Engineer: The target is a thioesterase from Actinomycetes, possibly just one domain of it: MLPVRRRVEHSDTDAYGVVHFARYPAMQETALLDNLERLGVGLAVLAEEGLGLIVVEARTRYHAPARYPDELTLEPVVGHLGIARARIDTLIRRTTDGAELASGSLVVALTDRLTGAPRTLSPALHTVLEENRSDVRP

The starting design is a 76-residue minibinder: SEEADEKIAKFRAELEELKENPDEKSKKELAAIVQYMLEFLEDNPDNKEAREIYRELIKFLFSIDEREEEEERRAS

Where do they meet?

Analyst: The binder's second and third helices lie against two target loops, Gly82 to Arg85 and the stretch around Pro118 to Thr120. Beside them, target strands present His80 and Arg87. Every verdict on binding comes from computation, as does every structure, and nothing is measured. Each mutant is compared with the current lead, initially the starting design.

Engineer: In the binder's third helix, Glu69 touches target His80 and forms a salt bridge with Arg87, while Glu72 pairs with target Arg133. What do E69V and E72P do together?

Analyst: They are predicted to destabilize the complex greatly, leaving no reliable binding pose. Both acidic groups are gone and proline can disrupt a helix, so either edit could be responsible.

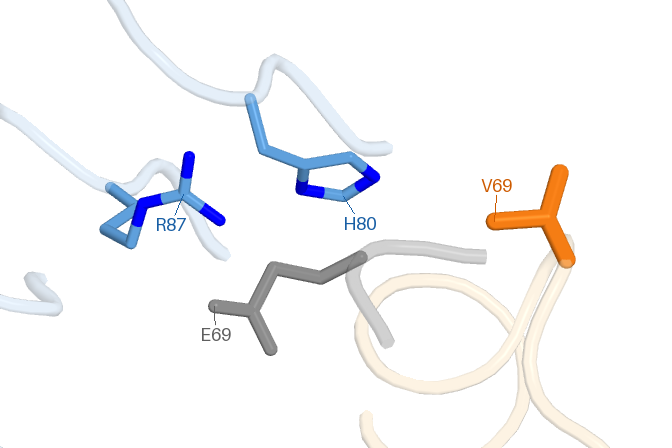
E69V overlaid on the lead's pose near His80 and Arg87, with the old side chain gray, the new one orange and target residues blue. In every panel, a dashed line is a polar contact in that particular model; the text follows the consensus of the predictions, so the two can differ.

Engineer: Leu30, in the second helix, rests against target Ile83. What about L30F?

Analyst: Predicted stability is about the same. Phe30 also rests on Ile83, so the ring seems merely to replace one hydrophobic contact with another.

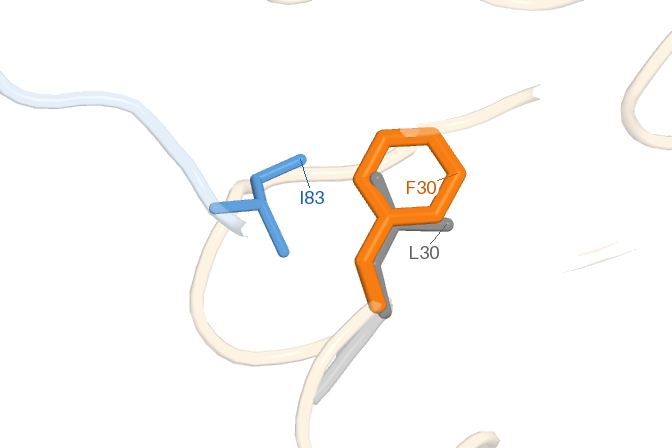
L30F beside target Ile83.

Engineer: Arg73, late in the third helix, sits near two like charges, target Arg59 and Arg87. How does R73N fare?

Analyst: It is predicted to leave stability essentially unchanged. Asn73 removes the charge and hydrogen-bonds to Arg87, which suggests that the repulsion costs little.

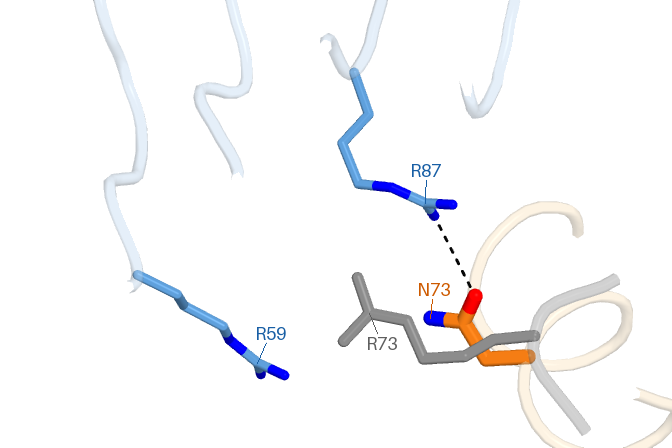
R73N with target Arg59 and Arg87.

Engineer: Binder Glu68 and Glu69 both touch target His80, and Glu69 pairs with Arg87. What happens with E68L and E69Q?

Analyst: This mutant is predicted to destabilize the complex severely, and its placement becomes uncertain. Glutamine keeps glutamate's shape without its charge, so the missing salt bridge is a plausible cause, though E68L may contribute.

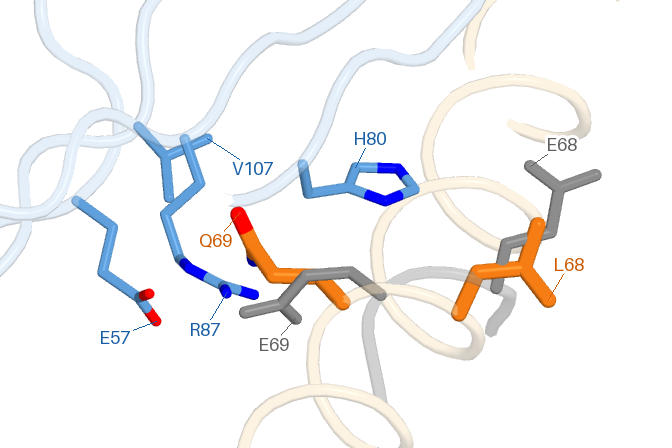
E68L and E69Q near target Glu57, His80, Arg87 and Val107.

Engineer: Leu61, in the third helix, packs against target Ile83. Suppose L61Y comes with E69H, replacing the partner of Arg87?

Analyst: A large destabilization is predicted, again without a dependable pose. Histidine offers no negative charge and tyrosine might crowd Ile83, but the effects cannot be separated.

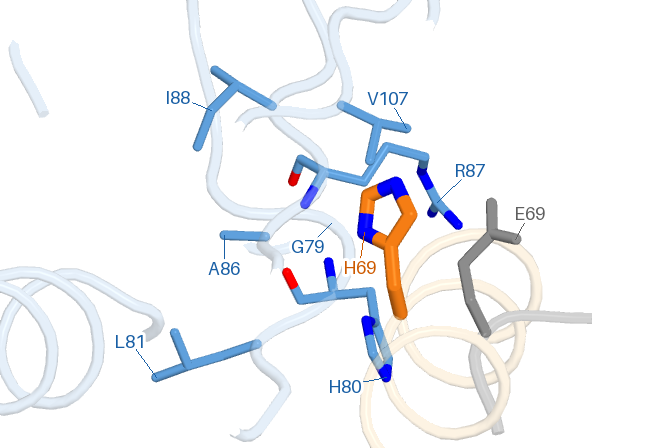
E69H overlaid on the lead's pose near target His80, Leu81 and Arg87.

Engineer: And E69Y alone, at that same contact with His80 and Arg87?

Analyst: It is predicted to destabilize the complex, and no convincing pose emerges. This isolates position 69, where a bulky neutral ring apparently cannot stand in for an acid next to arginine.

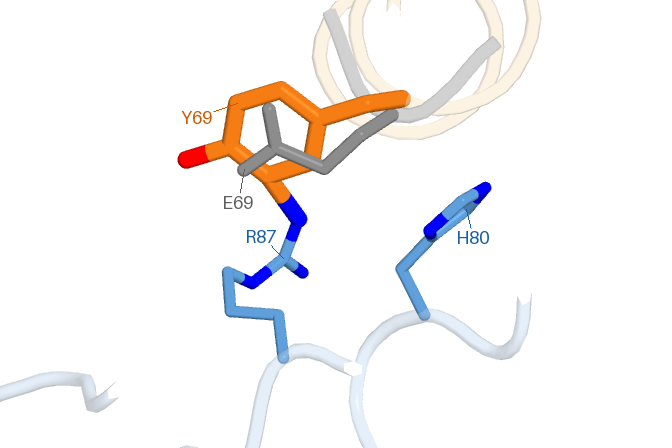
E69Y with target His80 and Arg87.

Engineer: Asp65, in the third helix, nestles against the target's Gly82 loop and hydrogen-bonds to the backbone of Ile83, Ala84 and Arg85. What does D65F do?

Analyst: The prediction is a strongly destabilized complex with no trustworthy pose. A carboxylate can accept hydrogen bonds from a loop's backbone NH groups, and a phenyl ring probably leaves them unsatisfied.

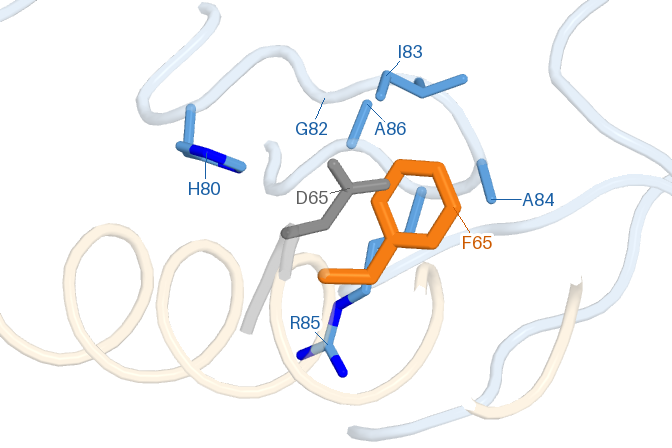
D65F overlaid on the lead's pose at the target loop from Gly82 to Arg85.

Engineer: Ile58, earlier in that helix, touches target Pro118. What about I58M?

Analyst: I58M is predicted to stabilize the complex greatly, and this mutant becomes the current lead. Met58 keeps Pro118 and also reaches target Arg119 and Thr120. Its longer, unbranched side chain probably follows the loop better than isoleucine can.

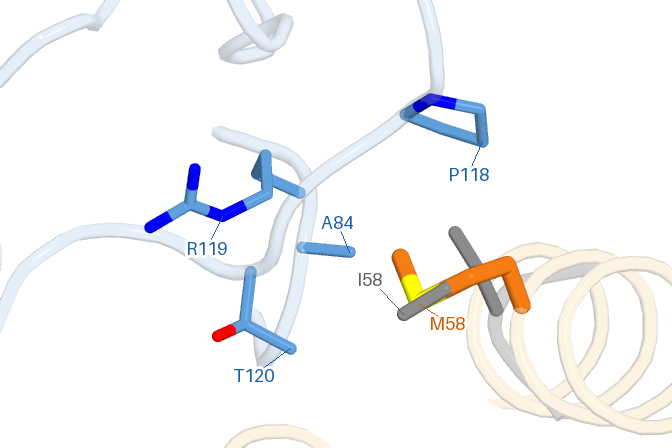
I58M with target Ala84, Pro118, Arg119 and Thr120.

Engineer: Binder Phe62 now packs against target Ala84, Arg85 and Pro118, and binder Arg73 is still near Arg59 and Arg87. How do F62D and R73K fare?

Analyst: Together they are predicted to destabilize the complex sharply. Asp62 gains a salt bridge with Arg85 but loses Ala84 and Pro118, while Lys73 keeps the same positive neighbours. Trading a large ring for a small charge is the likelier cause, although neither edit is isolated.

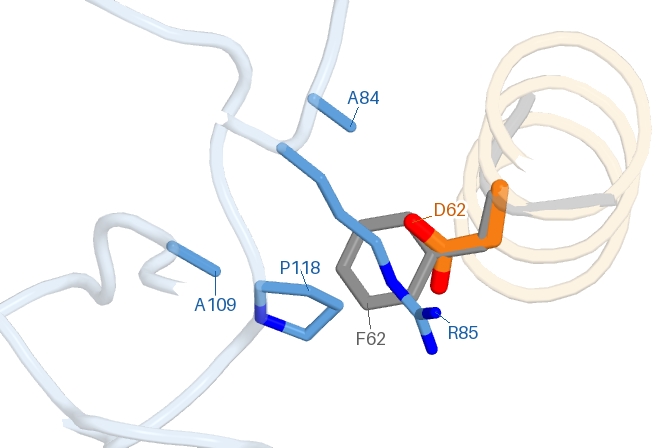
F62D with target Ala84, Arg85, Ala109 and Pro118.

Engineer: In the second helix, Val34 touches target Thr120 and Leu38 touches Arg119. What comes of V34P with L38F?

Analyst: The pair is predicted to stabilize the complex, and both edits join the current lead. Pro34 stays on Thr120, and Phe38 reaches target Asp112 as well as Arg119. The backbone of binder Ala31 gains a hydrogen bond to Thr120, and binder Ile64 meets Ile83, though binder Glu42 comes near the like-charged Asp112. The helices may settle more snugly, but neither edit can take the credit alone.

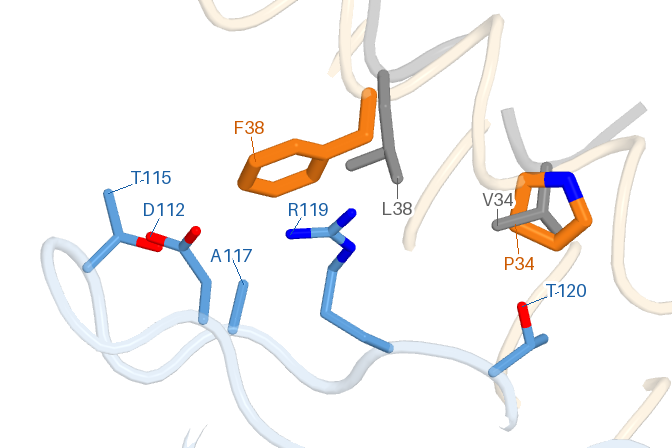
V34P and L38F near target Asp112, Ala117, Arg119 and Thr120.

Engineer: Binder Asp65 still bonds to the backbone of Ile83 through Arg85. What about D65A?

Analyst: It is predicted to destabilize the complex heavily. Ala65 only grazes Ala84, and binder Lys27 loses its hydrogen bond to target Leu81, despite a few new contacts elsewhere. Since a small replacement also suffers, the missing carboxylate looks more important than bulk.

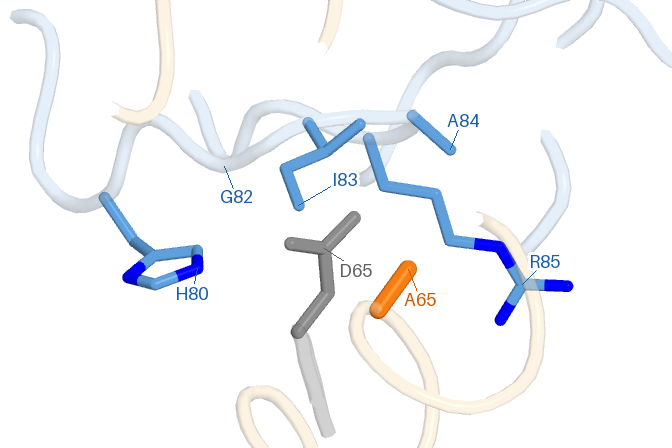
D65A with target His80 and the loop from Gly82 to Arg85.

Engineer: Back at binder Glu69, against His80 and paired with Arg87, what does E69D do?

Analyst: Here the prediction is a more stable complex, so Asp69 enters the current lead. It retains both contacts, while binder Glu72 now touches His80 and binder Arg73 pairs with target Glu57. The shorter acid may let the helix sit closer while keeping the charge that the other replacements lack.

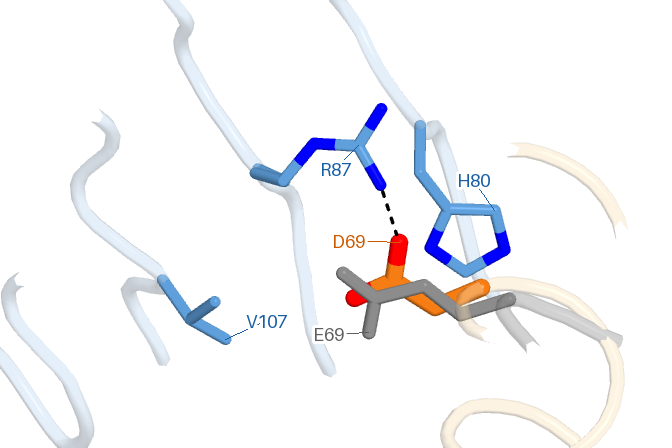
E69D with target His80, Arg87 and Val107.

Engineer: Ala31, in the second helix, touches target Thr120 and bonds to it through its own backbone. How does A31Y fare?

Analyst: It is predicted to destabilize the complex. Tyr31 packs against target Ile83, Thr120 and His126 and hydrogen-bonds to His126 and the Gly82 backbone. However, the bond to Thr120 disappears, binder Lys27 loses Leu81 and Gly82, and binder Lys28 no longer packs on His126. The ring probably wedges the helix away, costing more than it adds.

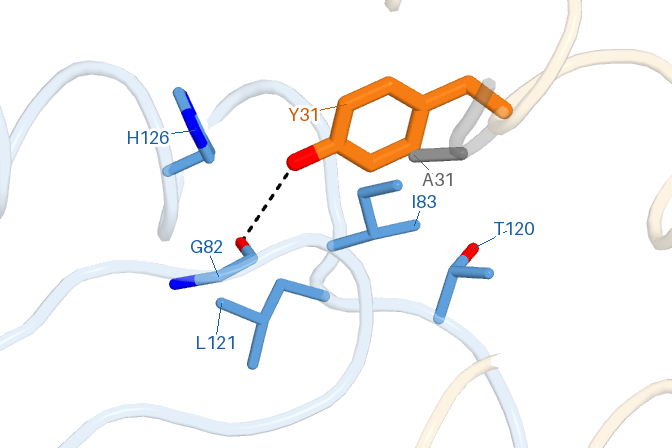
A31Y among target Gly82, Ile83, Thr120 and His126.

Engineer: And A31G, at the same spot on Thr120?

Analyst: No real change in stability is predicted. Gly31 gives up the packing but keeps the backbone hydrogen bond, so close approach seems to matter more than the methyl group.

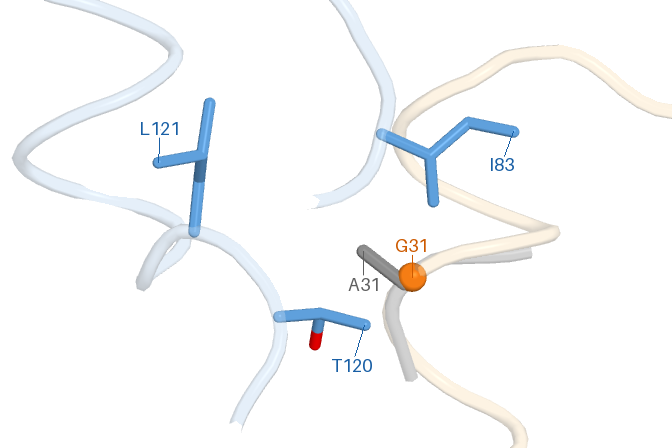
A31G near target Ile83, Thr120 and Leu121.

Engineer: What if D65I replaces the aspartate that touches Gly82 and Ile83 and bonds to that loop's backbone?

Analyst: The complex is predicted to be far less stable, with no well-defined pose. Isoleucine might seem a match for target Ile83, but it cannot accept the loop's hydrogen bonds, which likely explains the loss.

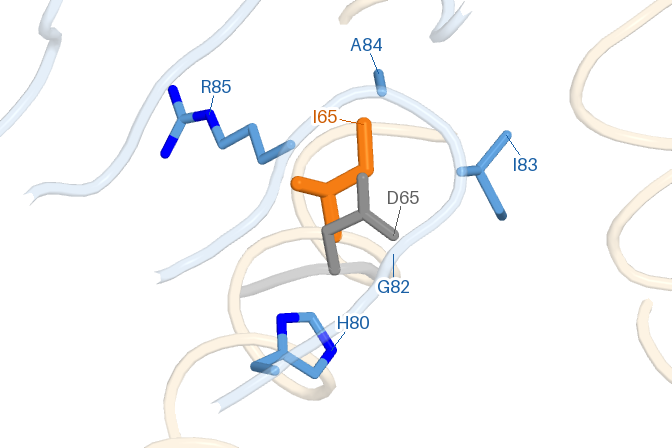
D65I overlaid on the lead's pose near target Gly82, Ile83, Ala84 and Arg85.

Engineer: Binder Phe62 still covers Ala84, Arg85 and Pro118. What about F62Y?

Analyst: Predicted stability hardly moves. Tyr62 keeps Ala84 and Arg85 but loses Pro118, and binder Arg73 gains a hydrogen bond to target Ser105. An aromatic ring against the Ala84 loop appears sufficient.

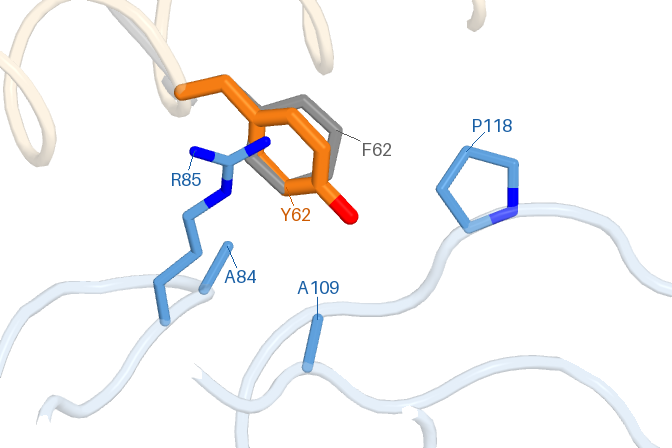
F62Y with target Ala84, Arg85, Ala109 and Pro118.

Engineer: Lys28, in the second helix, lies against target His126 and hydrogen-bonds to Thr127. What does K28Q do?

Analyst: It is predicted neither to stabilize nor to destabilize the complex appreciably. Gln28 only brushes target His126 and Glu130, so the lysine's contacts with this target helix seem dispensable.

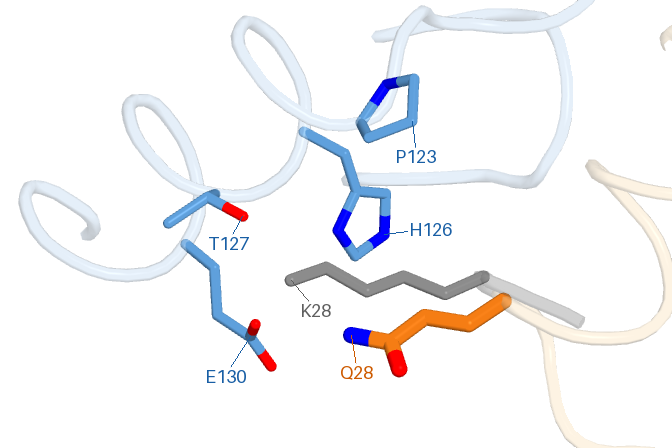
K28Q near target Pro123, His126, Thr127 and Glu130.

Engineer: How about D65P, where the binder's aspartate holds the backbone of Ile83, Ala84 and Arg85?

Analyst: A major destabilization is predicted, and the binder has no clear placement. Like the other replacements here, proline lacks a side-chain acceptor for the loop, and it may distort the helix too.

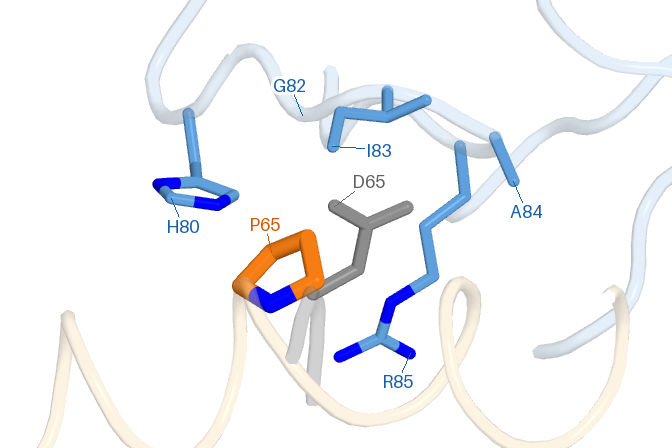
D65P overlaid on the lead's pose at the target loop from Gly82 to Arg85.

Engineer: Binder Glu72 touches target His80 and pairs with Arg133. What happens with E72D?

Analyst: The complex is predicted to be about as stable as before. Asp72 loses the salt bridge and only skims target Gly79 and His80, suggesting that this ion pair contributes little.

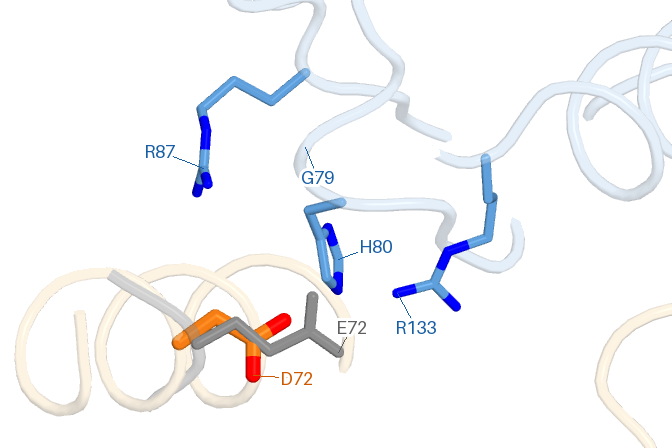
E72D with target Gly79, His80, Arg87 and Arg133.

Engineer: Which design comes out best overall?

Analyst: The one carrying V34P, L38F, I58M and E69D. It is predicted to form a far more stable complex than the starting design, and its modelled interface is a confident one. Its sequence is: SEEADEKIAKFRAELEELKENPDEKSKKELAAIPQYMFEFLEDNPDNKEAREIYRELMKFLFSIDEREDEEERRAS

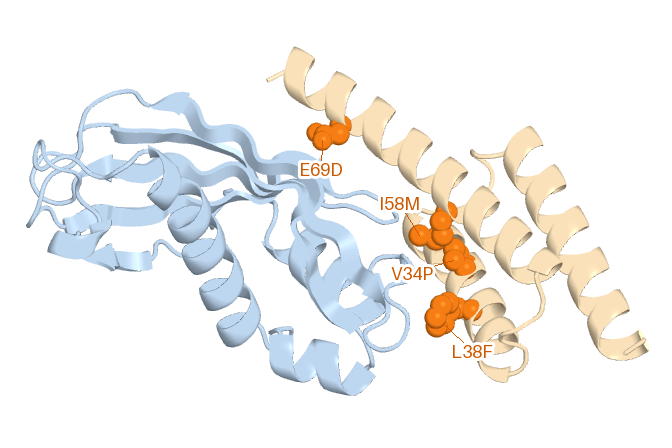
The whole final complex, with the target pale blue, the binder pale orange and the side chains that differ from the start as orange spheres.

Engineer: What does this target want from a binder?

Analyst: The predictions favor two acidic anchors on the third helix. One is aspartate at 65, bonding to the target backbone from Ile83 to Arg85. The other is an acid at 69, facing His80 and Arg87, with aspartate preferred to glutamate.

Around them, the predictions favor methionine at binder position 58, along the target's Pro118 to Thr120, and an aromatic ring at 62, against Ala84 and Arg85. On the second helix they favor Pro34 and Phe38, judged only as a pair, and a small residue at 31 that lets the backbone reach Thr120. Binder positions 28, 30, 72 and 73 each tolerate the single edit tried there.

The changes to avoid are nonpolar residues at 65, loss of the negative charge at 69, bulk at 31 and probably a small acid at 62, even where the replacement brings new contacts of its own.